# Substitutions in a nanobody against RsfS

A phenylalanine in the C-terminal stretch of the ribosomal silencing factor RsfS, from Alphaproteobacteria, marks the site studied here. All structures and outcomes below are computed predictions, untested by experiment.

Target sequence: MTEQKTSIHTNNDLLKILADVVEILHGKKAQDIKVLDLTKKSAFASYLVIATGASTRQVYALYQYIEKYFKEKSIFPHVEGTSASEWVLLFAEDIVIHLFIPDMREFYELDRIWHKGDNLIEFPTTETV

Starting nanobody: QVQLQESGGGLVQAGGSLRLSCAASGSDFSNSLWGWYRQAPGKQREFVAISTPKIPLIAGSVKGRFTISRDNAKNTVYLQMNSLEPEDTAVYYCNVLDEEPNYWGQGTQVTVSA

Predicted complex (target, then binder):
Amino acid sequence: MTEQKTSIHTNNDLLKILADVVEILHGKKAQDIKVLDLTKKSAFASYLVIATGASTRQVYALYQYIEKYFKEKSIFPHVEGTSASEWVLLFAEDIVIHLFIPDMREFYELDRIWHKGDNLIEFPTTETV
Amino acid sequence: QVQLQESGGGLVQAGGSLRLSCAASGSDFSNSLWGWYRQAPGKQREFVAISTPKIPLIAGSVKGRFTISRDNAKNTVYLQMNSLEPEDTAVYYCNVLDEEPNYWGQGTQVTVSA
Repeated sequence: MTEQKTSIHTNNDLLKILADVVEILHGKKAQDIKVLDLTKKSAFASYLVIATGASTRQVYALYQYIEKYFKEKSIFPHVEGTSASEWVLLFAEDIVIHLFIPDMREFYELDRIWHKGDNLIEFPTTETV
Repeated sequence: QVQLQESGGGLVQAGGSLRLSCAASGSDFSNSLWGWYRQAPGKQREFVAISTPKIPLIAGSVKGRFTISRDNAKNTVYLQMNSLEPEDTAVYYCNVLDEEPNYWGQGTQVTVSA
């Protein structure tokens, strides 16, 4: 039985964006990258990405790479926190991205709050950088 | 035109293993994103695994049990499914995520009996 193409292509586009964001963060040496699948929850977004930059400068740079990626696809994310860059939020295409310096990430513990059961997407790599 | 052909499904007892294959034709996908998805009766289609040139993504529900690999020379992606459970019963589909339009094959049925 053939499924309709249109019922699944939007999620396919979303997963492509997710994979690209993870690759940008990994390639730009973000630390402790976690991706949480919220599609089976009544949540504000389908996917939650959390990553750490070593400094406010790195957090800002990571933000700029991700924003450039979205803009190249004609996607204009909602962005908060860039002036201090201790915690930057980007929201686009049902993906929420949080970039923290280490102290802010430890303080807010978003990954602990949203990691429920088996919703942590695994991306097996060699040791980070 | 891109064409995708899934194969390797079947009936297997819980705890067993299957290896799914998805062969593509029509282009070189060495730098492409490949996805495996599944749909059980009465449920929404869900992603299972995505292979990228660098970093695969694996759904949490199959963590530690499924692995994705690719053979670029054969333009083929594989899904190795170990420790299968009845909840893994579904039609499994592959897709090249960064190809436009998004093509889907007919899928391959995996049935896991208790």

Numbering runs sequentially along each chain, with no antibody scheme. The nanobody's CDR2 lies against the target's Phe123 and a nearby helix, while its framework and CDR3 meet target Asn12 and Leu15. Every substitution is made in the current lead, initially this starting nanobody.

## Mutant 1

Q: How would p.Pro56Gly with p.Glu99Asp change the predicted interaction?

A: It would strengthen it, and both are carried forward. In CDR2, Pro56 rests on target Pro124, whereas Gly56 only grazes that stretch. Binder Thr52, Lys54 and Ile55 gain helix contacts, perhaps because glycine frees the loop. CDR3 position 99 makes no lasting contact either way, but neither substitution is tested alone.

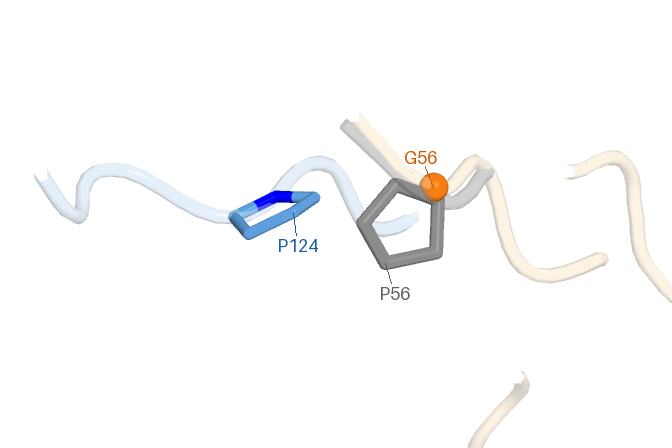
Position 56 in p.Pro56Gly beside target Pro124, with the old side chain gray, the new residue orange and the target blue. Throughout, dashed lines are the polar contacts of just the one model drawn; only those that persist from model to model count as bonds in the text.

## Mutant 2

Q: Is the nanobody predicted to bind better or worse after p.Leu33Val?

A: Better, so Val33 is kept. Both residues at this CDR1 position lean on target Lys16, suggesting that the smaller one suffices. Binder Ser69 gains contact with target Glu127, while binder Asn102 loses a hydrogen bond to target Asn12.

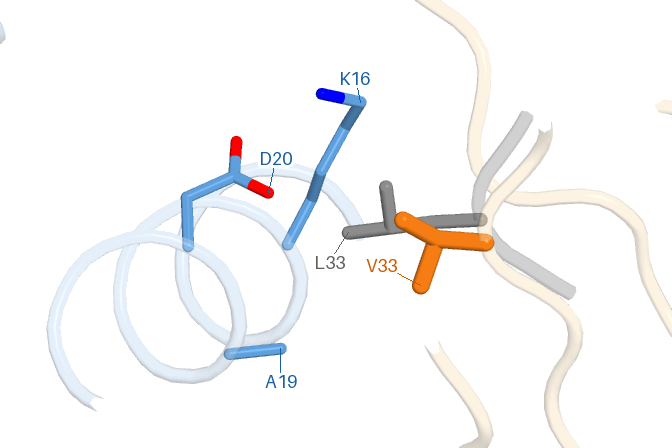
The p.Leu33Val site with target Lys16, Ala19 and Asp20.

## Mutant 3

Q: Do p.Ile55Pro and p.Asp99Asn give the target a stronger predicted partner?

A: No, a far weaker one, with no reliable placement. Ile55 in the current lead covers target Val22, Glu23 and His26, and its backbone hydrogen-bonds to target Thr126. Asp99 only brushes target Lys73. Proline's rigid ring and missing amide hydrogen make it the likelier cause.

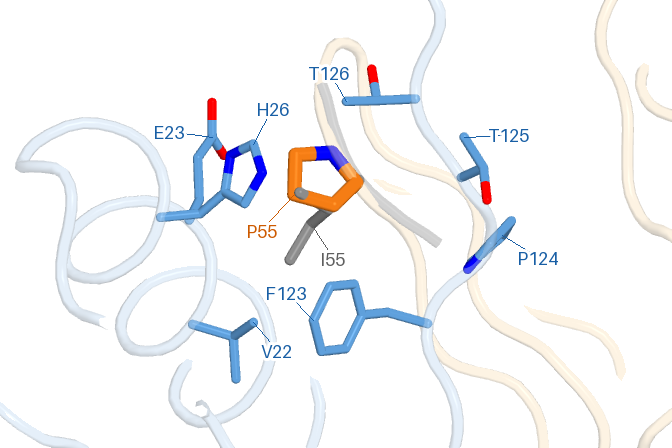
The p.Ile55Pro site with target Val22, Glu23, His26 and Thr126.

## Mutant 4

Q: Does p.Glu100Thr retain, exceed or fall short of the current lead's predicted binding?

A: It retains it, and Glu100 stays. Neither residue at this CDR3 position keeps contact with the target. A new salt bridge from binder Asp98 to target Lys16 brings no evident benefit.

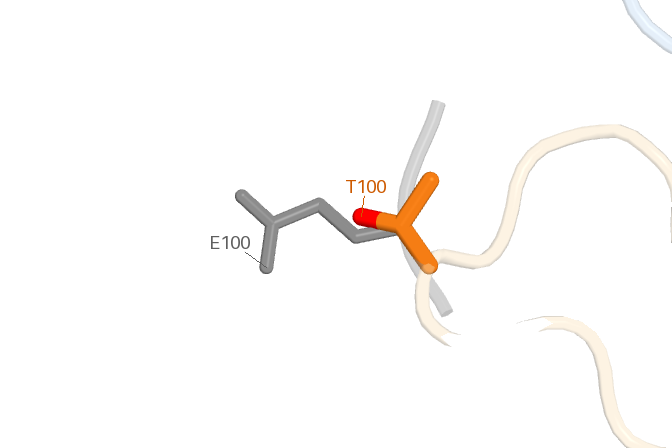
The p.Glu100Thr site, with no target residue close enough to draw.

## Mutant 5

Q: Does p.Thr52Ile favour or disfavour predicted binding?

A: It strongly disfavours it, leaving no dependable pose. Thr52 in CDR2 touches target Ala19 and hydrogen-bonds to Glu23 and, through backbone, Thr126. Isoleucine swaps the hydroxyl for a larger hydrophobic group, which probably fits poorly here.

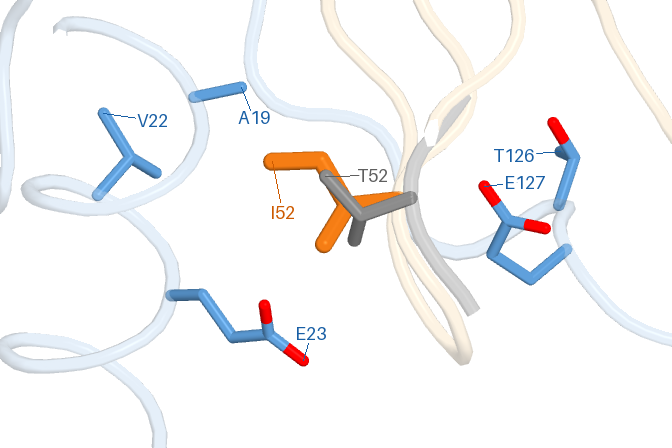
The p.Thr52Ile site with target Ala19, Glu23 and Thr126.

## Mutant 6

Q: How would p.Asp28Asn with p.Asp98Thr change the modelled interaction?

A: It would strengthen it, and both join the current lead. Neither position, in CDR1 and CDR3 respectively, holds the target before or after. Binder Ile55 gains target Ala19, while binder Thr52 and Lys54 lose hydrogen bonds to target Glu23. Removing two negative charges may help, but the contacts do not explain the gain.

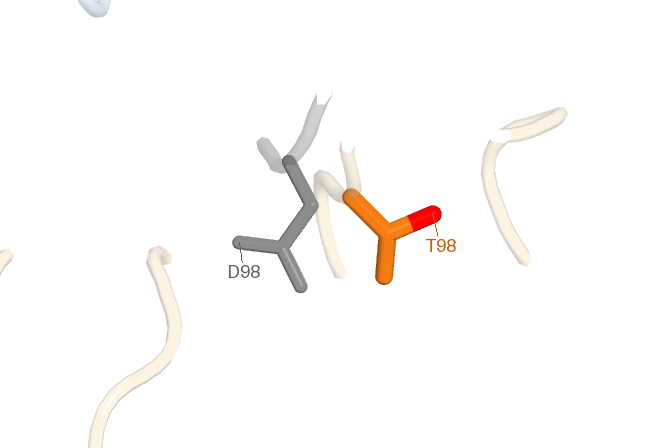
The p.Asp98Thr site, with no target residue within drawing range.

## Mutant 7

Q: Is the nanobody expected to bind better or worse after p.Ile58Thr?

A: Much worse. Threonine keeps this CDR2 position's backbone hydrogen bond with target Glu122 but loses isoleucine's packing against Glu122 and Pro124. The pose shifts, and binder Thr52 and Lys54 trade their bonds to target Thr126 for bonds to Glu23. Isoleucine's nonpolar bulk probably steadies the loop.

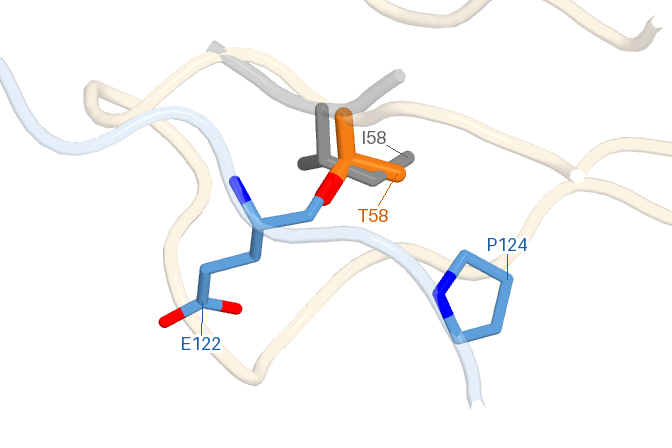
The p.Ile58Thr site with target Glu122 and Pro124.

## Mutant 8

Q: Do p.Pro53Val and p.Leu57Ile make a stronger partner in the prediction?

A: No, a much weaker one. CDR2 position 53 is marginal to the interface with either residue. Leu57 nestles among target Leu18, Ala19, Ile121 and Phe123, whereas isoleucine, branching nearer the backbone, misses Leu18. Poorer filling or the loss of proline's rigidity could be responsible.

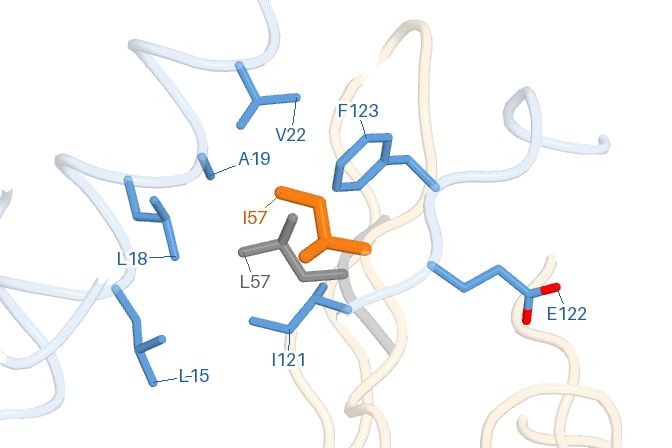
The p.Leu57Ile site with target Leu18, Ala19, Ile121 and Phe123.

## Mutant 9

Q: Does p.Ile58Leu with p.Asn95Asp retain, exceed or fall short of the current lead's computed binding?

A: It falls far short. Leu58 keeps isoleucine's contacts, and Asp95 in CDR3 hydrogen-bonds to target Asn12, which Asn95 only skims. Binder Lys54 loses one bond to target Thr126, and binder Tyr78 leaves target Val129. Placing a charge in the interface may be costly, but the cause is unclear.

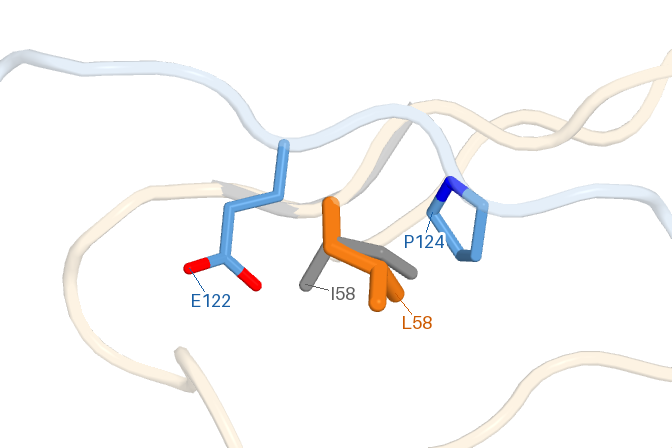
The p.Ile58Leu site with target Glu122 and Pro124.

## Mutant 10

Q: Does p.Lys54Leu favour or disfavour modelled binding?

A: It heavily disfavours it, although the contacts do not show why. Both residues at this CDR2 position lie against target Glu23 and form backbone bonds with Thr126. Lysine's slender, positively charged side chain may suit the acidic surroundings better.

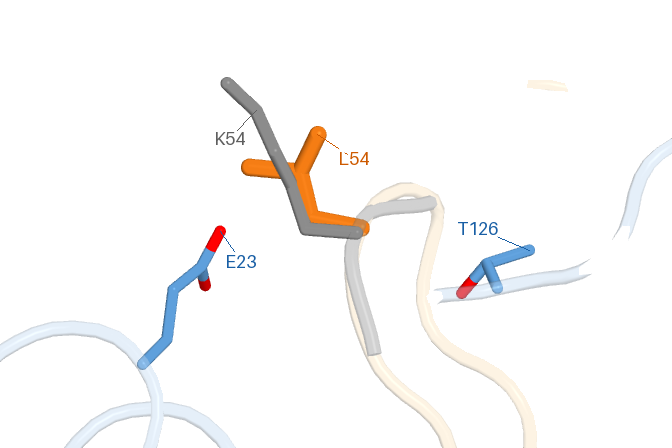
The p.Lys54Leu site with target Glu23 and Thr126.

## Mutant 11

Q: How would p.Lys54Arg with p.Leu57Ile change the predicted interaction?

A: It would greatly weaken it, and no convincing complex forms. Arginine keeps the charge beside target Glu23 but is bulkier, while isoleucine again alters the residue facing target Leu18 and Phe123. Either could be at fault.

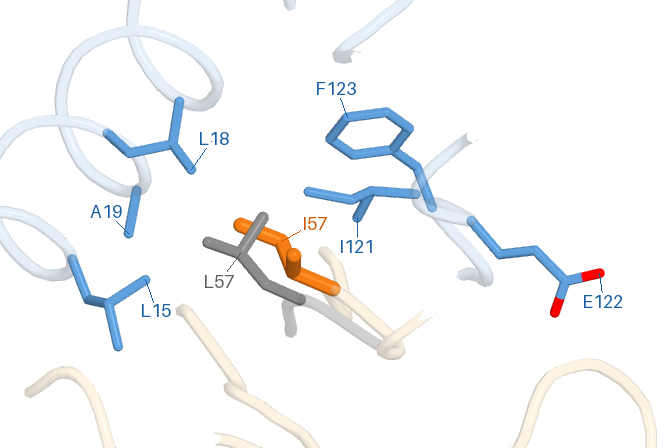
The p.Leu57Ile site with target Leu15, Leu18, Ile121 and Phe123.

## Mutant 12

Q: Is predicted binding better or worse after p.Ile50Glu with p.Lys54Arg?

A: Far worse, with no trustworthy pose. Ile50 in CDR2 sits on target Leu15, a hydrophobic surface that probably accommodates a carboxylate poorly. Arg54 also appears in the previous mutant, so it may contribute.

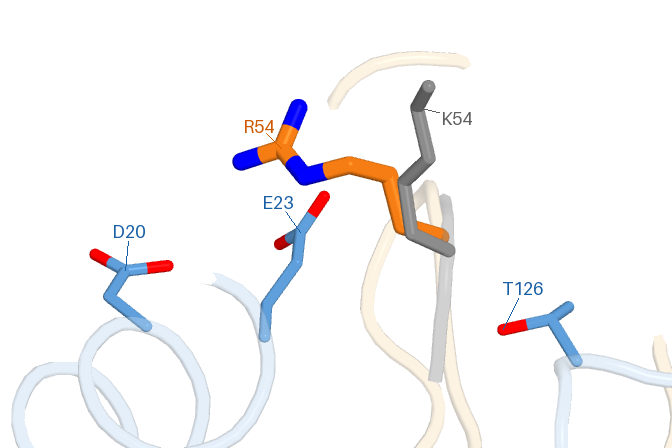
The p.Lys54Arg substitution, overlaid on the earlier pose, with target Asp20, Glu23 and Thr126.

## Mutant 13

Q: Does p.Leu97Phe give the target a stronger predicted partner?

A: No, a weaker one. Leu97 in CDR3 touches target Asn12, and phenylalanine reaches Lys16 as well. Binder Ile55 loses target Ala19, and CDR2 regains bonds to target Glu23. The larger ring may nudge the nanobody into a poorer fit.

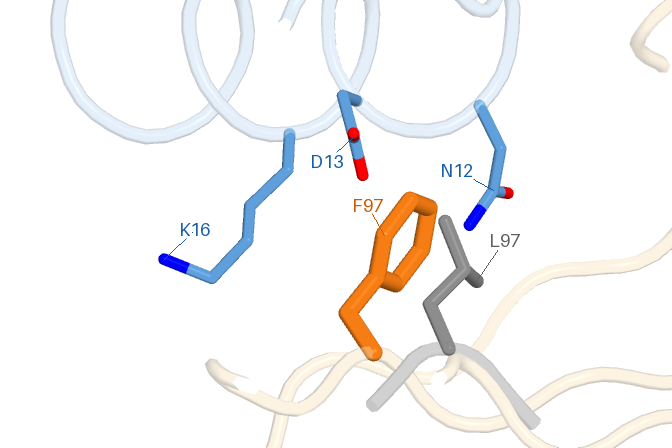
The p.Leu97Phe site with target Asn12, Asp13 and Lys16.

## Mutant 14

Q: Does p.Thr52Leu with p.Asn95Ser retain, exceed or fall short of the current lead's expected binding?

A: It falls far short, with no settled pose. Thr52 in the current lead has a backbone bond to target Thr126, while Asn95 only skims target Asn12. The result echoes p.Thr52Ile, suggesting that larger hydrophobic residues do not fit, though Ser95 may share the blame.

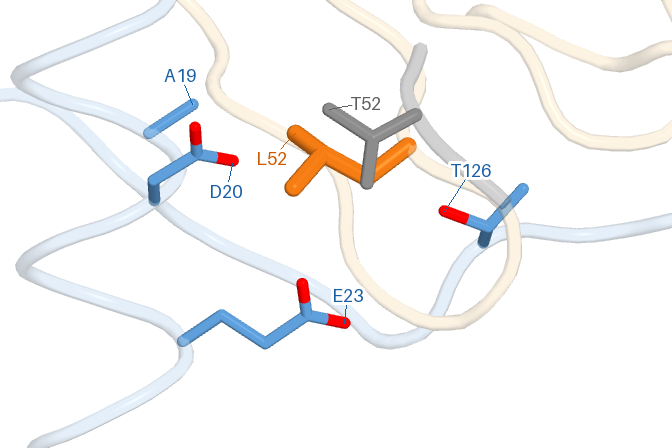
The p.Thr52Leu site with target Ala19, Glu23 and Thr126.

## Mutant 15

Q: Does p.Pro101Asn favour or disfavour predicted binding?

A: It strongly favours it, and this mutant becomes the current lead. Pro101 in CDR3 has no lasting contact, whereas asparagine brushes target Glu3, Gln4 and Lys5. Binder Asn102 regains its hydrogen bond to target Asn12, perhaps because removing proline lets the loop settle.

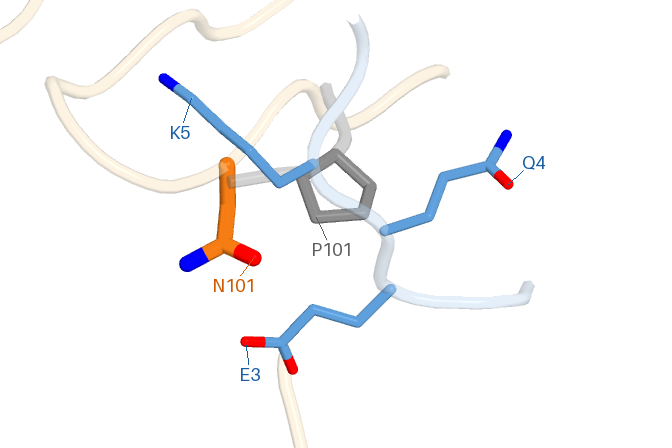
The p.Pro101Asn site with target Glu3, Gln4 and Lys5.

## Mutant 16

Q: How would p.Pro53Asn with p.Asn95Leu change the computed interaction?

A: It would weaken it greatly. Position 53 still only grazes target Thr126. Leucine cannot make the hydrogen bond that Asn95 now forms with target Asn12, and binder Asn102 switches from Asn12 to target Asp13. Losing these bonds may explain the drop, as may loosening CDR2.

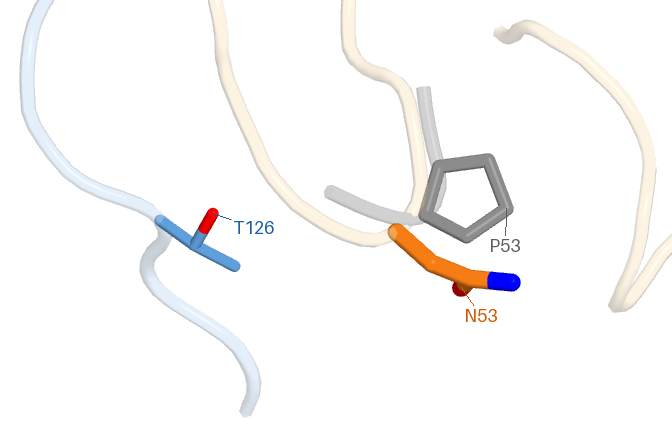
The p.Pro53Asn site with target Thr126.

## Mutant 17

Q: Is the nanobody predicted to bind better or worse after p.Lys54Pro with p.Leu57Val?

A: Far worse, and its placement becomes uncertain. Proline could disrupt Lys54's backbone bonds with target Thr126. Valine is probably too short to reach, as Leu57 does, target Leu15, Leu18, Ala19, Ile121 and Phe123. Their effects cannot be separated.

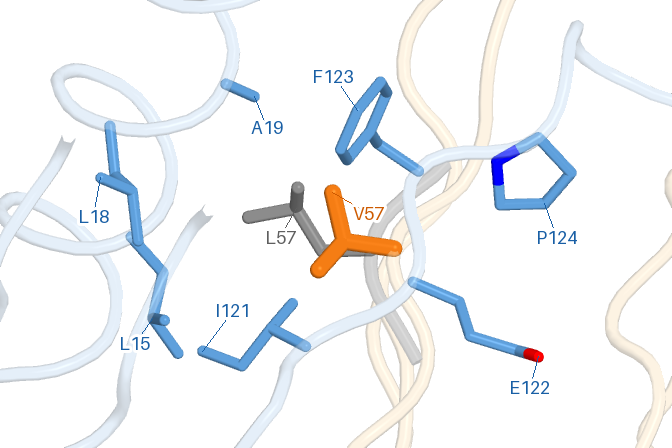
The p.Leu57Val substitution, overlaid on the earlier pose, with target Leu15, Leu18, Ile121 and Phe123.

## What RsfS wants from a binder

Mutant 15 is the best overall, with a confidently modelled interface and far better predicted binding than the start. It carries p.Asp28Asn, p.Leu33Val, p.Pro56Gly, p.Asp98Thr, p.Glu99Asp and p.Pro101Asn.

Final nanobody: QVQLQESGGGLVQAGGSLRLSCAASGSNFSNSVWGWYRQAPGKQREFVAISTPKIGLIAGSVKGRFTISRDNAKNTVYLQMNSLEPEDTAVYYCNVLTDENNYWGQGTQVTVSA

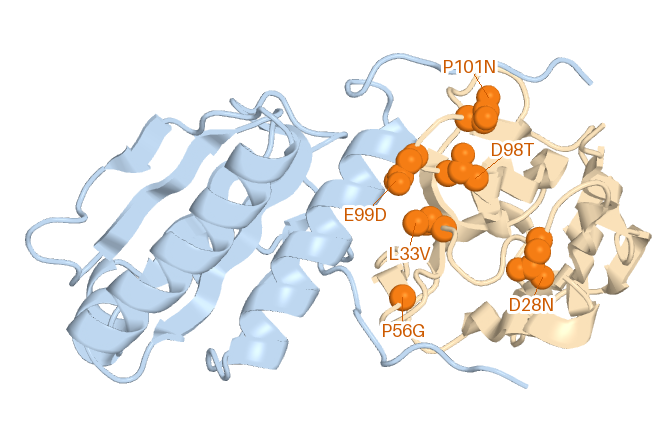
The final complex, with the target pale blue, the binder pale orange and side chains that differ from the start as orange spheres.

The predictions favour a CDR2 that pairs its backbone with target Glu122, Pro124 and Thr126 while covering the neighbouring hydrophobic patch. On the binder, that means small, polar Thr52, Lys54 beside target Glu23, flexible Gly56, and nonpolar Ile50, Ile55, Leu57 and Ile58. Along the target's helix, they favour modestly sized Val33 and Leu97 against Lys16, and the amides of Asn95 and Asn102 bonding to Asn12, with asparagine replacing proline at binder position 101.

On their own, isoleucine at binder position 52, leucine at 54, threonine at 58 and phenylalanine at 97 all lower predicted binding. New CDR2 prolines, a charge at 50, and replacements for Pro53, Leu57 or Asn95 also look best avoided, though that evidence comes only from paired substitutions.